The target is a DUF695 domain-containing protein from Bacteroidota.

Target sequence: MNLERYPYINSNDFQDYEFYSDGPKGRIKKIVMFTKIPNSEPPIYNLGFGDQDPHSGETDDVVVSNNEDRDIVLATVANTIVEFCNHYGNHYIYAKGSTTARTRLYQMGIAGLWEEISKDFDVYGLKDNDWHLFKPNTINYEAFLVRQK

Starting nanobody, numbered sequentially along the chain: QVQLVESGGGSVQAGGSLRLSCAASGNTSRLKTMGWFRQGPGKEREGVASINLGDGRTYYTDSVKGRFTISQDNAKNTIYLQMNSLKPEDTAMYFCAGSNLPEGVRNDFNDGVYWGRGTQVTVSS

This is the structural model for those sequences.
């Protein structure tokens, strides 16, 4: 995938990633966390993504930060998936926003970069309790499964 | 919608055998994986065994390897769990689960997963 991205650092044995978004709202710390979904074999990992609260240090995926860099942020997150899977093996990554609006934003990001994302990843969308091959701009999915090709 | 119905539970002495069945009905053509989970008294639900319905690949949790065998009959949309050499610690409510996850992934999160009501297995010493 050949997209502009932010530099990031990892921690917690390649399971946590942090980077900074720079834009009109200033410098916002973004966190990506991979957590094994309990009793998944082969493993499926949850991707947690959001802003770090500067006072508590906790990740908050409810508030949508508008730093006008959505594509760069998404490309950065996609690269953390690649790095995670290089160390842990090629697993399905599950992603769902904490709200319907947040999940819609994930979908819009994937659809906007679909030509590049589809080269490197298989993407599935959840609809009516079934997984479907992701199709941009057709239906609103409820969650996503992503795997590096 | 998919519905899953378990049968074959019951009581047995330690060292005995039981065979569980799970029949799937409804829109079963989308099912990719089926399997068994169990929940013992005071314990969290855990995966036991699963099977990929397309290629027959199986998985077993370590505590049942060599004793339990999962199998399928695709003509009947049914999977089985043959449980041999049963131990008191195998006592649990056993749940059938099915998923349309690609490539036979087994898990206990709810998205894209169908659950049966469960069947009780009790192993007395």
């Amino acid at each position: 995938m050949n997209l502009e991205r932010y530099p990031y650092i990892n921690s917690n044995d390649f399971q946590d990633y942090e980077f900074y978004s720079d834009g009109p709202k200033g410098r916002i710390k973004k966190i990506v966390m991979f957590t094994k979904i309990p009793n998944s074999e082969p493993p499926i990992y949850n991707l947690g993504f959001g802003d770090q609260d500067p006072h508590s240090g906790e990740t908050d995926d409810v508030v949508v930060s508008n730093n006008e860099d959505r594509d760069i942020v998404l490309a950065t997150v996609a690269n953390t998936i690649v790095e995670f899977c290089n160390h842990y093996g090629n697993h399905y990554i599950y992603a769902k926003g904490s709200t319907t609006a947040r999940t819609r934003l994930y979908q819009m990001g994937i659809a906007g970069l679909w030509e590049e994302i589809s080269k490197d990843f298989d993407v599935y969308g959840l609809k009516d309790n079934d997984w479907h091959l992701f199709k941009p701009n057709t239906i609103n999915y409820e969650a996503f499964l992503v795997r590096q090709k | 919608q998919v519905q899953l119905v378990e049968s074959g539970g019951g009581s047995v002495q330690a060292g005995g055998s039981l065979r569980l069945s799970c029949a799937a009905s409804g829109n079963t053509s989308r099912l990719k994986t089926m399997g068994w989970f169990r929940q013992g008294p005071g314990k969290e639900r855990e995966g036991v065994a699963s099977i990929n319905l397309g290629d027959g690949r199986t998985y077993y949790t370590d505590s049942v390897k060599g004793r339990f065998t999962i199998s399928q009959d695709n003509a009947k949309n049914t999977i089985y769990l043959q449980m041999n050499s049963l131990k008191p610690e195998d006592t649990a409510m056993y749940f059938c689960a099915g998923s349309n996850l690609p490539e036979g992934v087994r898990n206990d999160f709810n998205d894209g997963v169908y659950w049966g009501r469960g069947t009780q297995v009790t192993v007395s010493s």

Every structure and outcome here comes from computation, and none has been confirmed by experiment.

We begin in the binder's CDR3 with N100K, D111E and G112Y, and the binder is predicted to hold the target less tightly. N100 hydrogen-bonds to the backbone of target W131, D111 engages target Y94, L126 and K96, and the backbone of G112 bonds to target N129. All three replacements are larger, so crowding is plausible, but the variant has no reliable placement to inspect.

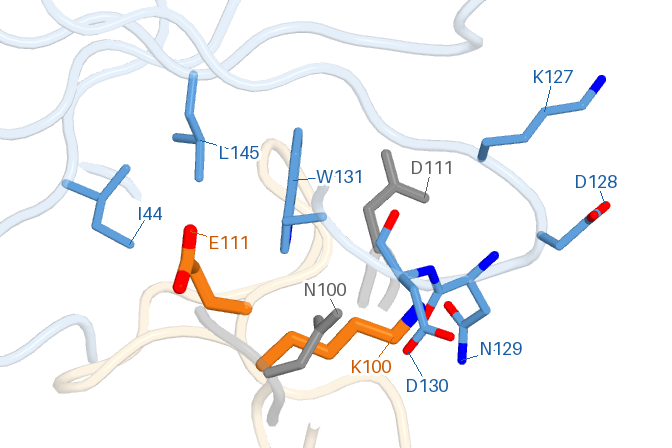
D111E and N100K overlaid on the earlier pose near target N129, D130 and W131, with old side chains gray, new ones orange and target residues blue. These views use one predicted model apiece and draw its polar contacts as dashes; some don't hold up in repeat predictions, and the text doesn't count them.

For the F109N, D111L variant, predicted binding strength drops. Binder F109 rests against target I37, I44 and Y94, a hydrophobic patch that a small polar asparagine would cover poorly. Leucine at 111 cannot make the salt bridge to target K96. With no dependable pose, either mutation could be responsible.

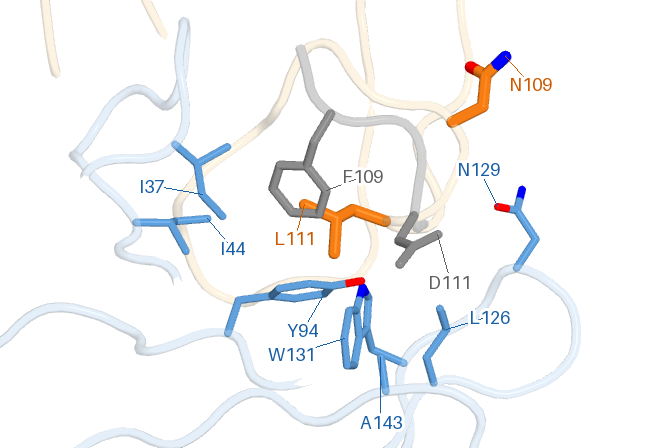
D111L and F109N near target I37, I44, Y94 and L126.

Next we assess N107G with D111A, and the modelled binder outperforms the incumbent. Where N107 leaned on target S40, glycine only grazes P38 through S40. A111 gives up the salt bridge and the hydrogen bond to target Y94, but stays against that ring and bonds through its backbone to W131. Binder R106 gains contacts with target P42, P43 and I44, while binder Y114 loses its bond to N129. Smaller residues may let the loop settle more closely. We carry both forward.

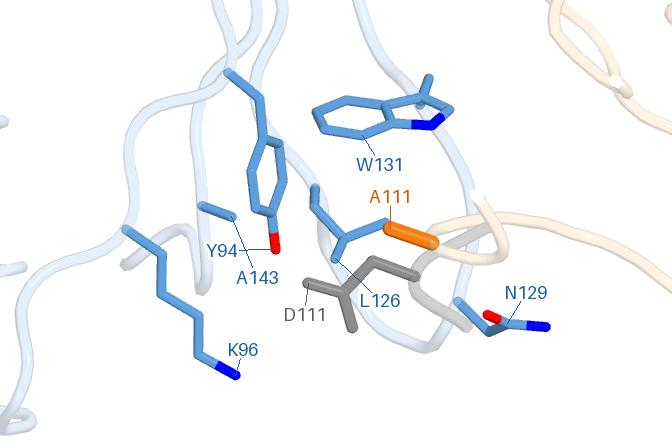
D111A beside target Y94, K96, L126 and W131.

With R106L and D108F, the binder is expected to bind less tightly. R106 stretches along target S40, E41, P42 and I44 and hydrogen-bonds to the backbone there, while D108 holds target P38 and N39. Hydrophobic side chains cannot make such hydrogen bonds, though the variant's placement is too uncertain to show whether that is the cause.

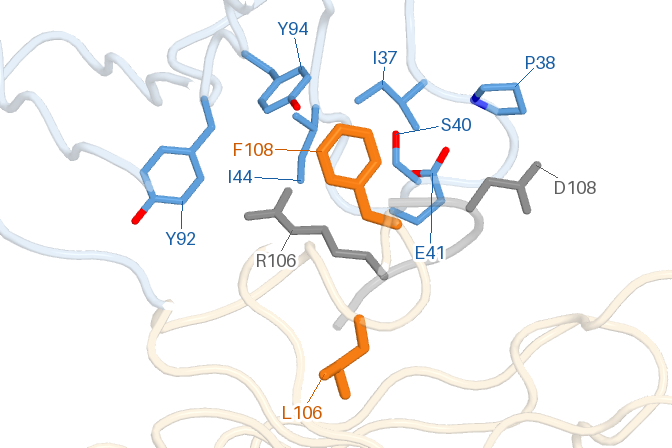
D108F and R106L overlaid on the earlier pose near target P38, S40, E41 and I44.

When V105I accompanies D108F, computed binding strength falls sharply. Binder V105 has no stable contact to lose, and phenylalanine again replaces the aspartate that bonds to target N39. No trustworthy pose emerges, so suspicion falls on D108F, at least in this background.

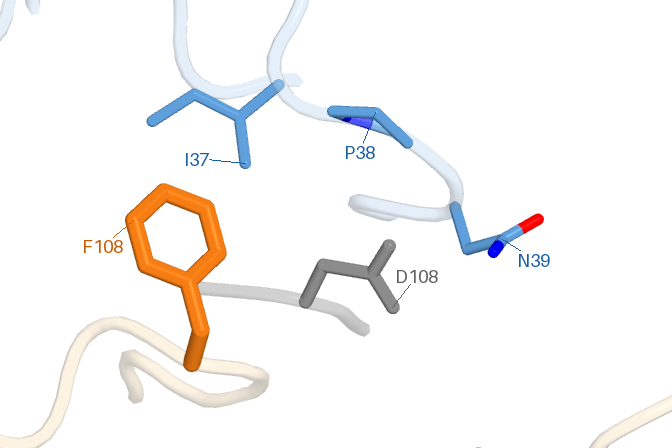
D108F overlaid on the earlier pose beside target I37, P38 and N39.

We try R106L with V113I, and the prediction is about level with the incumbent. L106 exchanges arginine's broad contacts for a backbone bond to target E41, and I113 keeps valine's backbone bond to N129. Binder V105 now reaches target I44 and Y92, and binder R45 bonds to N39, while R30 and D108 lose contacts. The gains and losses seem to cancel, and the incumbent stays.

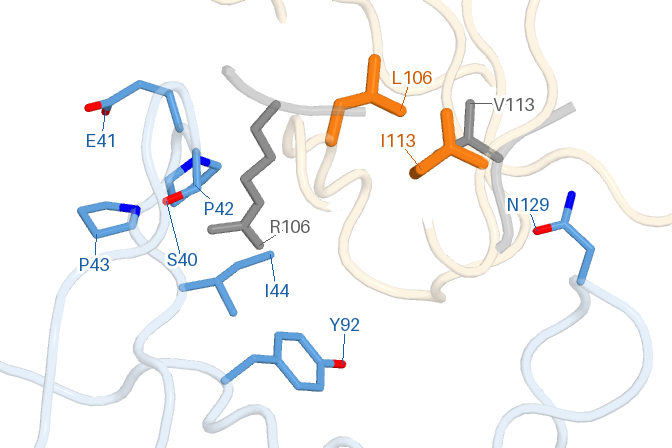
R106L and V113I, with target S40 through I44, Y92 and N129.

With R30S, G107N and F109G, the binder is predicted to bind far less tightly. R30, in CDR1, forms a salt bridge with target D130, which serine cannot do. G107N restores bulk beside target P38 through S40. F109G deletes a ring that now touches target I37, I44, Y94, W131 and L145. That looks costly, but the variant cannot be placed reliably and the effects remain entangled.

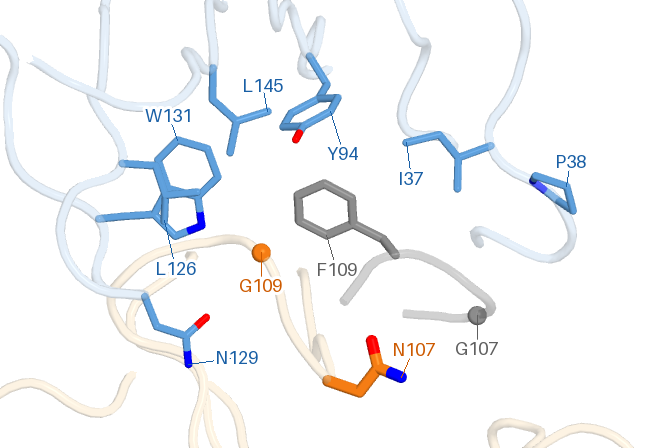
F109G and G107N overlaid on the earlier pose near target I37, P38, Y94, W131 and L145.

For D108V, A111T and V113K, expected binding strength plunges. The original residues all use backbone hydrogen bonds, to target P38, W131 and N129 respectively. Valine and threonine branch close to the main chain and might disturb that geometry, and valine also lacks aspartate's polar tip. There is no settled pose to confirm this.

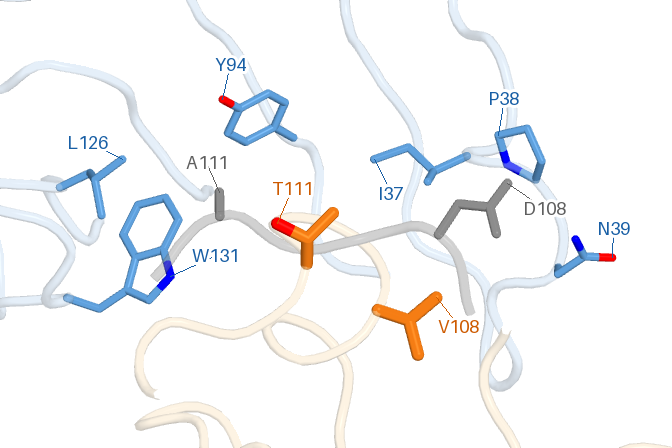
D108V and A111T overlaid on the earlier pose near target P38, N39, Y94 and W131.

Now we assess R30K, R106L and D108F, and the binder beats the incumbent in the prediction. The pose shifts. K30 keeps the salt bridge to target D130 and lies against it, giving up arginine's bond to W131. L106 bonds to the backbone of target E41, while F108 rests on N39 and bonds to its backbone. Binder N100, P102 and Y114 gain contacts with target D130, Y124 and N129 respectively, as L101 and G112 lose some.

Remember that R106L and D108F did worse as a pair. R30K is the only difference, so it matters in this combination, perhaps by permitting the shift. All three are carried forward.

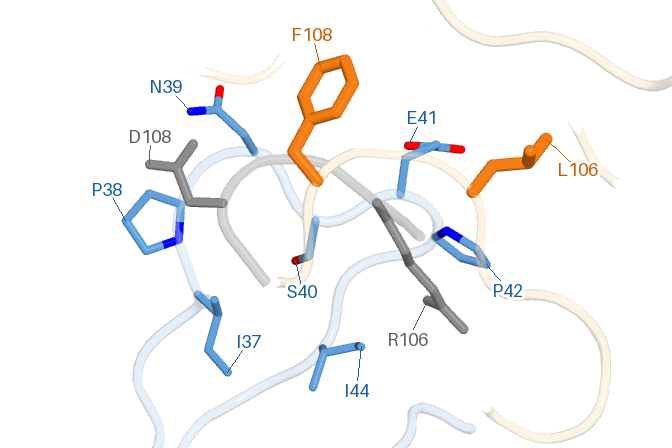
R106L and D108F along target I37 through P42 and I44.

With V105K and L106I, the modelled binder holds on less tightly. V105 was touching target I44, whereas lysine only brushes E41 and P42. I106 loses the backbone bond to target E41, and binder F108 lets go of N39. A charge seems a poor substitute for valine's hydrophobic contact, and isoleucine's branching may distort the loop.

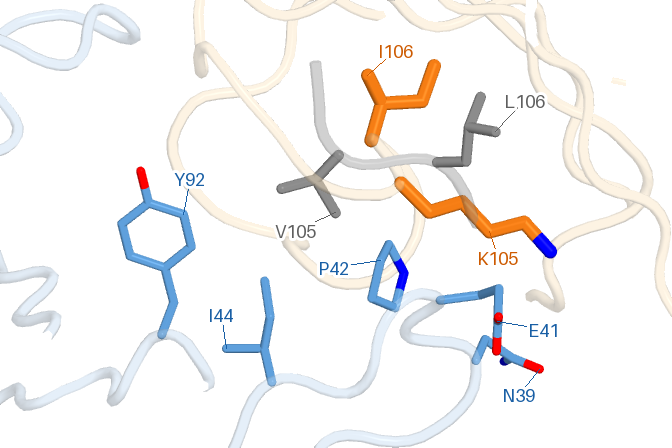
V105K and L106I near target N39, E41, P42 and I44.

For L101R, L106T and G107T, predicted binding strength shrinks greatly, leaving no credible pose. Arginine brings a charge where L101 met the hydrophobic W131 and L145 of the target. Binder L106 and G107 both bond to the backbone of target E41, and consecutive threonines may not suit that conformation.

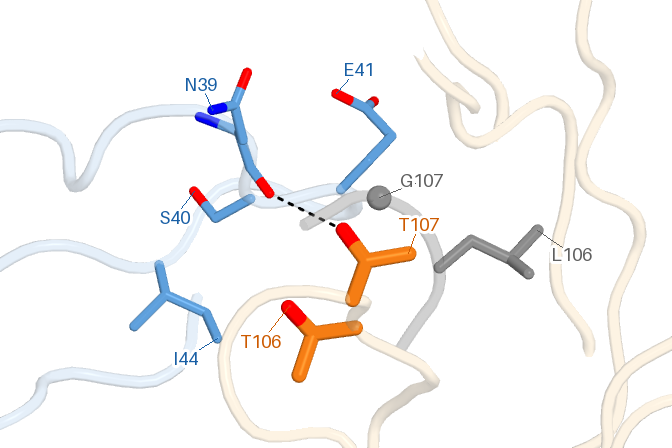
L106T and G107T near target N39, S40 and E41.

We assess A111M with Y114E, and the computed result trails the incumbent. Methionine preserves alanine's contacts with target Y94 and W131, so a longer side chain can fit here. Y114 lay against target N129 and D130 and hydrogen-bonded to D130, but glutamate makes no lasting contact. Losing the ring and putting an acid near an acid is the likelier explanation.

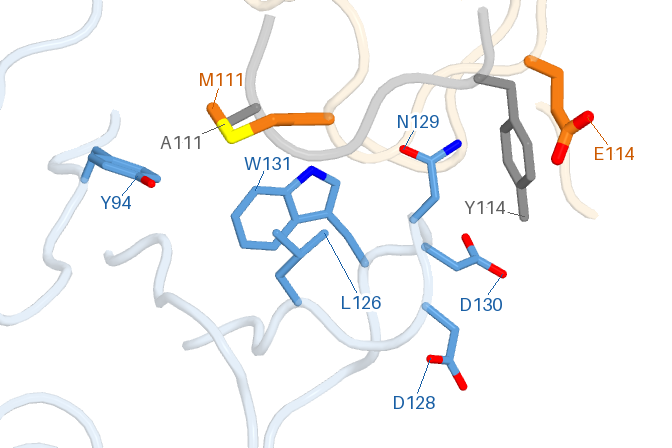
A111M and Y114E near target Y94, N129, D130 and W131.

With V105L, F108N and Y114F, the predicted grip is looser. L105 leaves target I44 and only skims E41. N108 bonds to the backbone of target P38 instead of N39. F114, lacking tyrosine's hydroxyl, loses the bond to target D130 and retains only a faint touch. Binder N100 and G112 gain hydrogen bonds, apparently too little to compensate, and A111 leaves target Y94.

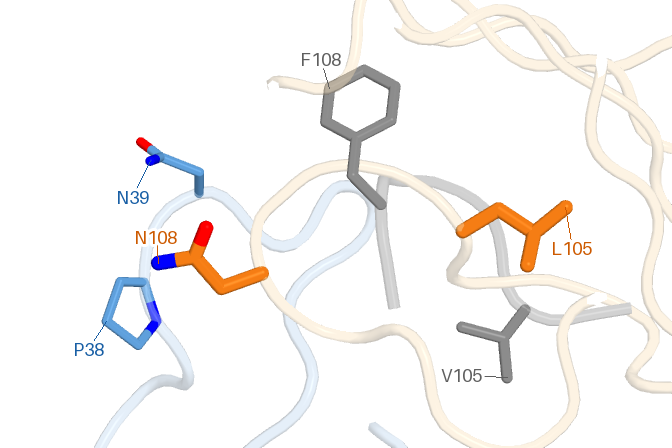
V105L and F108N near target P38 and N39, with the old binder laid onto the new pose.

For K30S with G107N, modelled binding strength falls steeply, and the placement becomes uncertain. Serine forfeits the salt bridge to target D130, and asparagine replaces a glycine that bonds to the backbone of target E41. Serine at 30 and asparagine at 107 also fared badly together earlier, and here they do so with F109 intact. We still cannot separate the two.

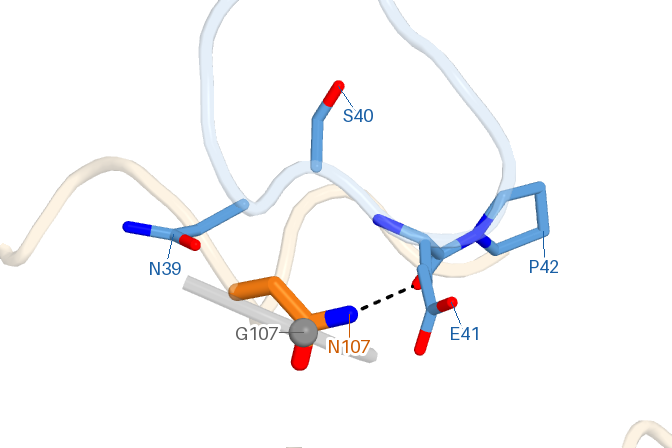
G107N beside target N39 through P42.

We assess K30R, F109I and V113L, and the prediction falls far short of the incumbent. Arginine keeps the charge facing target D130, though it undoes the mutation that mattered alongside L106 and F108. V113 hardly touched target N129. Isoleucine at 109 stays hydrophobic, but may not span the patch from target I37 to L145 as a ring does. Without a firm pose, both 30 and 109 remain suspects.

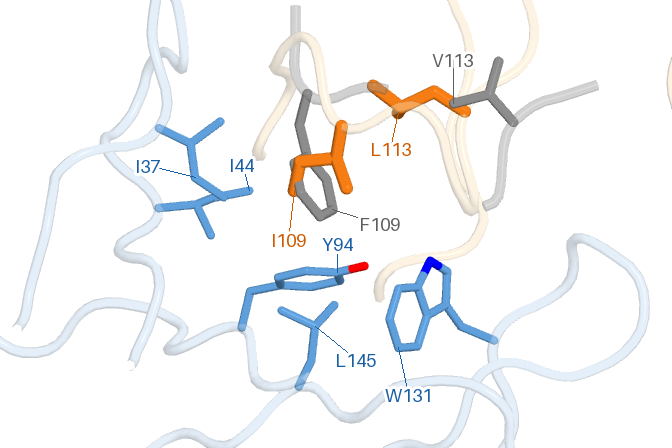
F109I and V113L, with target I37, I44, Y94, W131 and L145.

With L106R and V113T, the binder is expected to bind less tightly. R106 keeps the backbone bond to target E41 without recovering its earlier reach, and T113 gains a backbone bond to N129. Binder P102 picks up target Y92, but L101 loses L145 and Y114 no longer lies against D130. Those indirect losses may outweigh the gains.

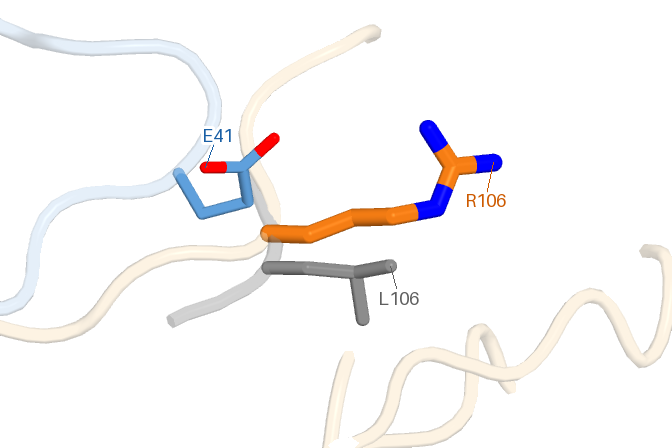
L106R beside target E41.

For L101Y with N110D, predicted binding strength grows. Y101 keeps leucine's contact with target W131 and gives up L145, while its neighbor, binder P102, gains target Y92, W131 and L145. The tyrosine may help seat that proline on the hydrophobic surface. Position 110 has no stable target contact before or after, so the contacts cannot tell us what N110D contributes. Both mutations are kept.

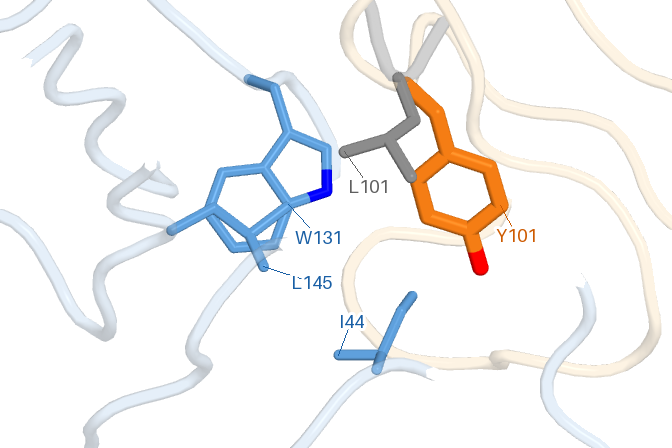
L101Y near target I44, W131 and L145.

That gives us the best design of the run, carrying R30K, L101Y, R106L, N107G, D108F, N110D and D111A. It is predicted to bind far better than the start, with moderate confidence in the interface.

Final sequence: QVQLVESGGGSVQAGGSLRLSCAASGNTSKLKTMGWFRQGPGKEREGVASINLGDGRTYYTDSVKGRFTISQDNAKNTIYLQMNSLKPEDTAMYFCAGSNYPEGVLGFFDAGVYWGRGTQVTVSS

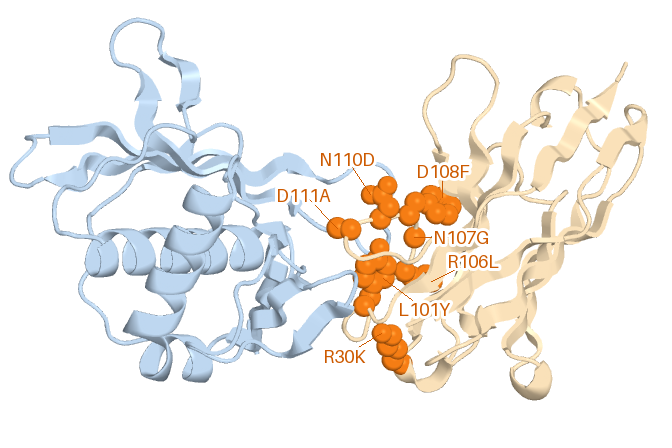
The final complex, with the target pale blue, the binder pale orange and the side chains that differ from the start as orange spheres.

So what does this target want? Since mutations always came in groups, most preferences are inferences. The predictions favor a CDR3 that covers the hydrophobic surface formed by target I37, I44, Y92, Y94, Y124, W131 and L145. On the binder, that means phenylalanine at 109, tyrosine at 101 beside proline at 102, valine at 105 and a small alanine at 111.

Along the target loop from N39 to E41, they favor backbone hydrogen bonds, supplied by binder L106, G107 and F108. Around target N129, D130 and W131, they favor a positive charge at binder position 30, specifically lysine with this loop, along with asparagine at 100 and a tyrosine's ring and hydroxyl at 114.

They argue against giving up the ring at 109, charges at 101 or 105, an acid at 114, and enlarging 107 or removing the charge at 30. They also reward testing combinations, because the same pair of mutations can lose in one background and win in another.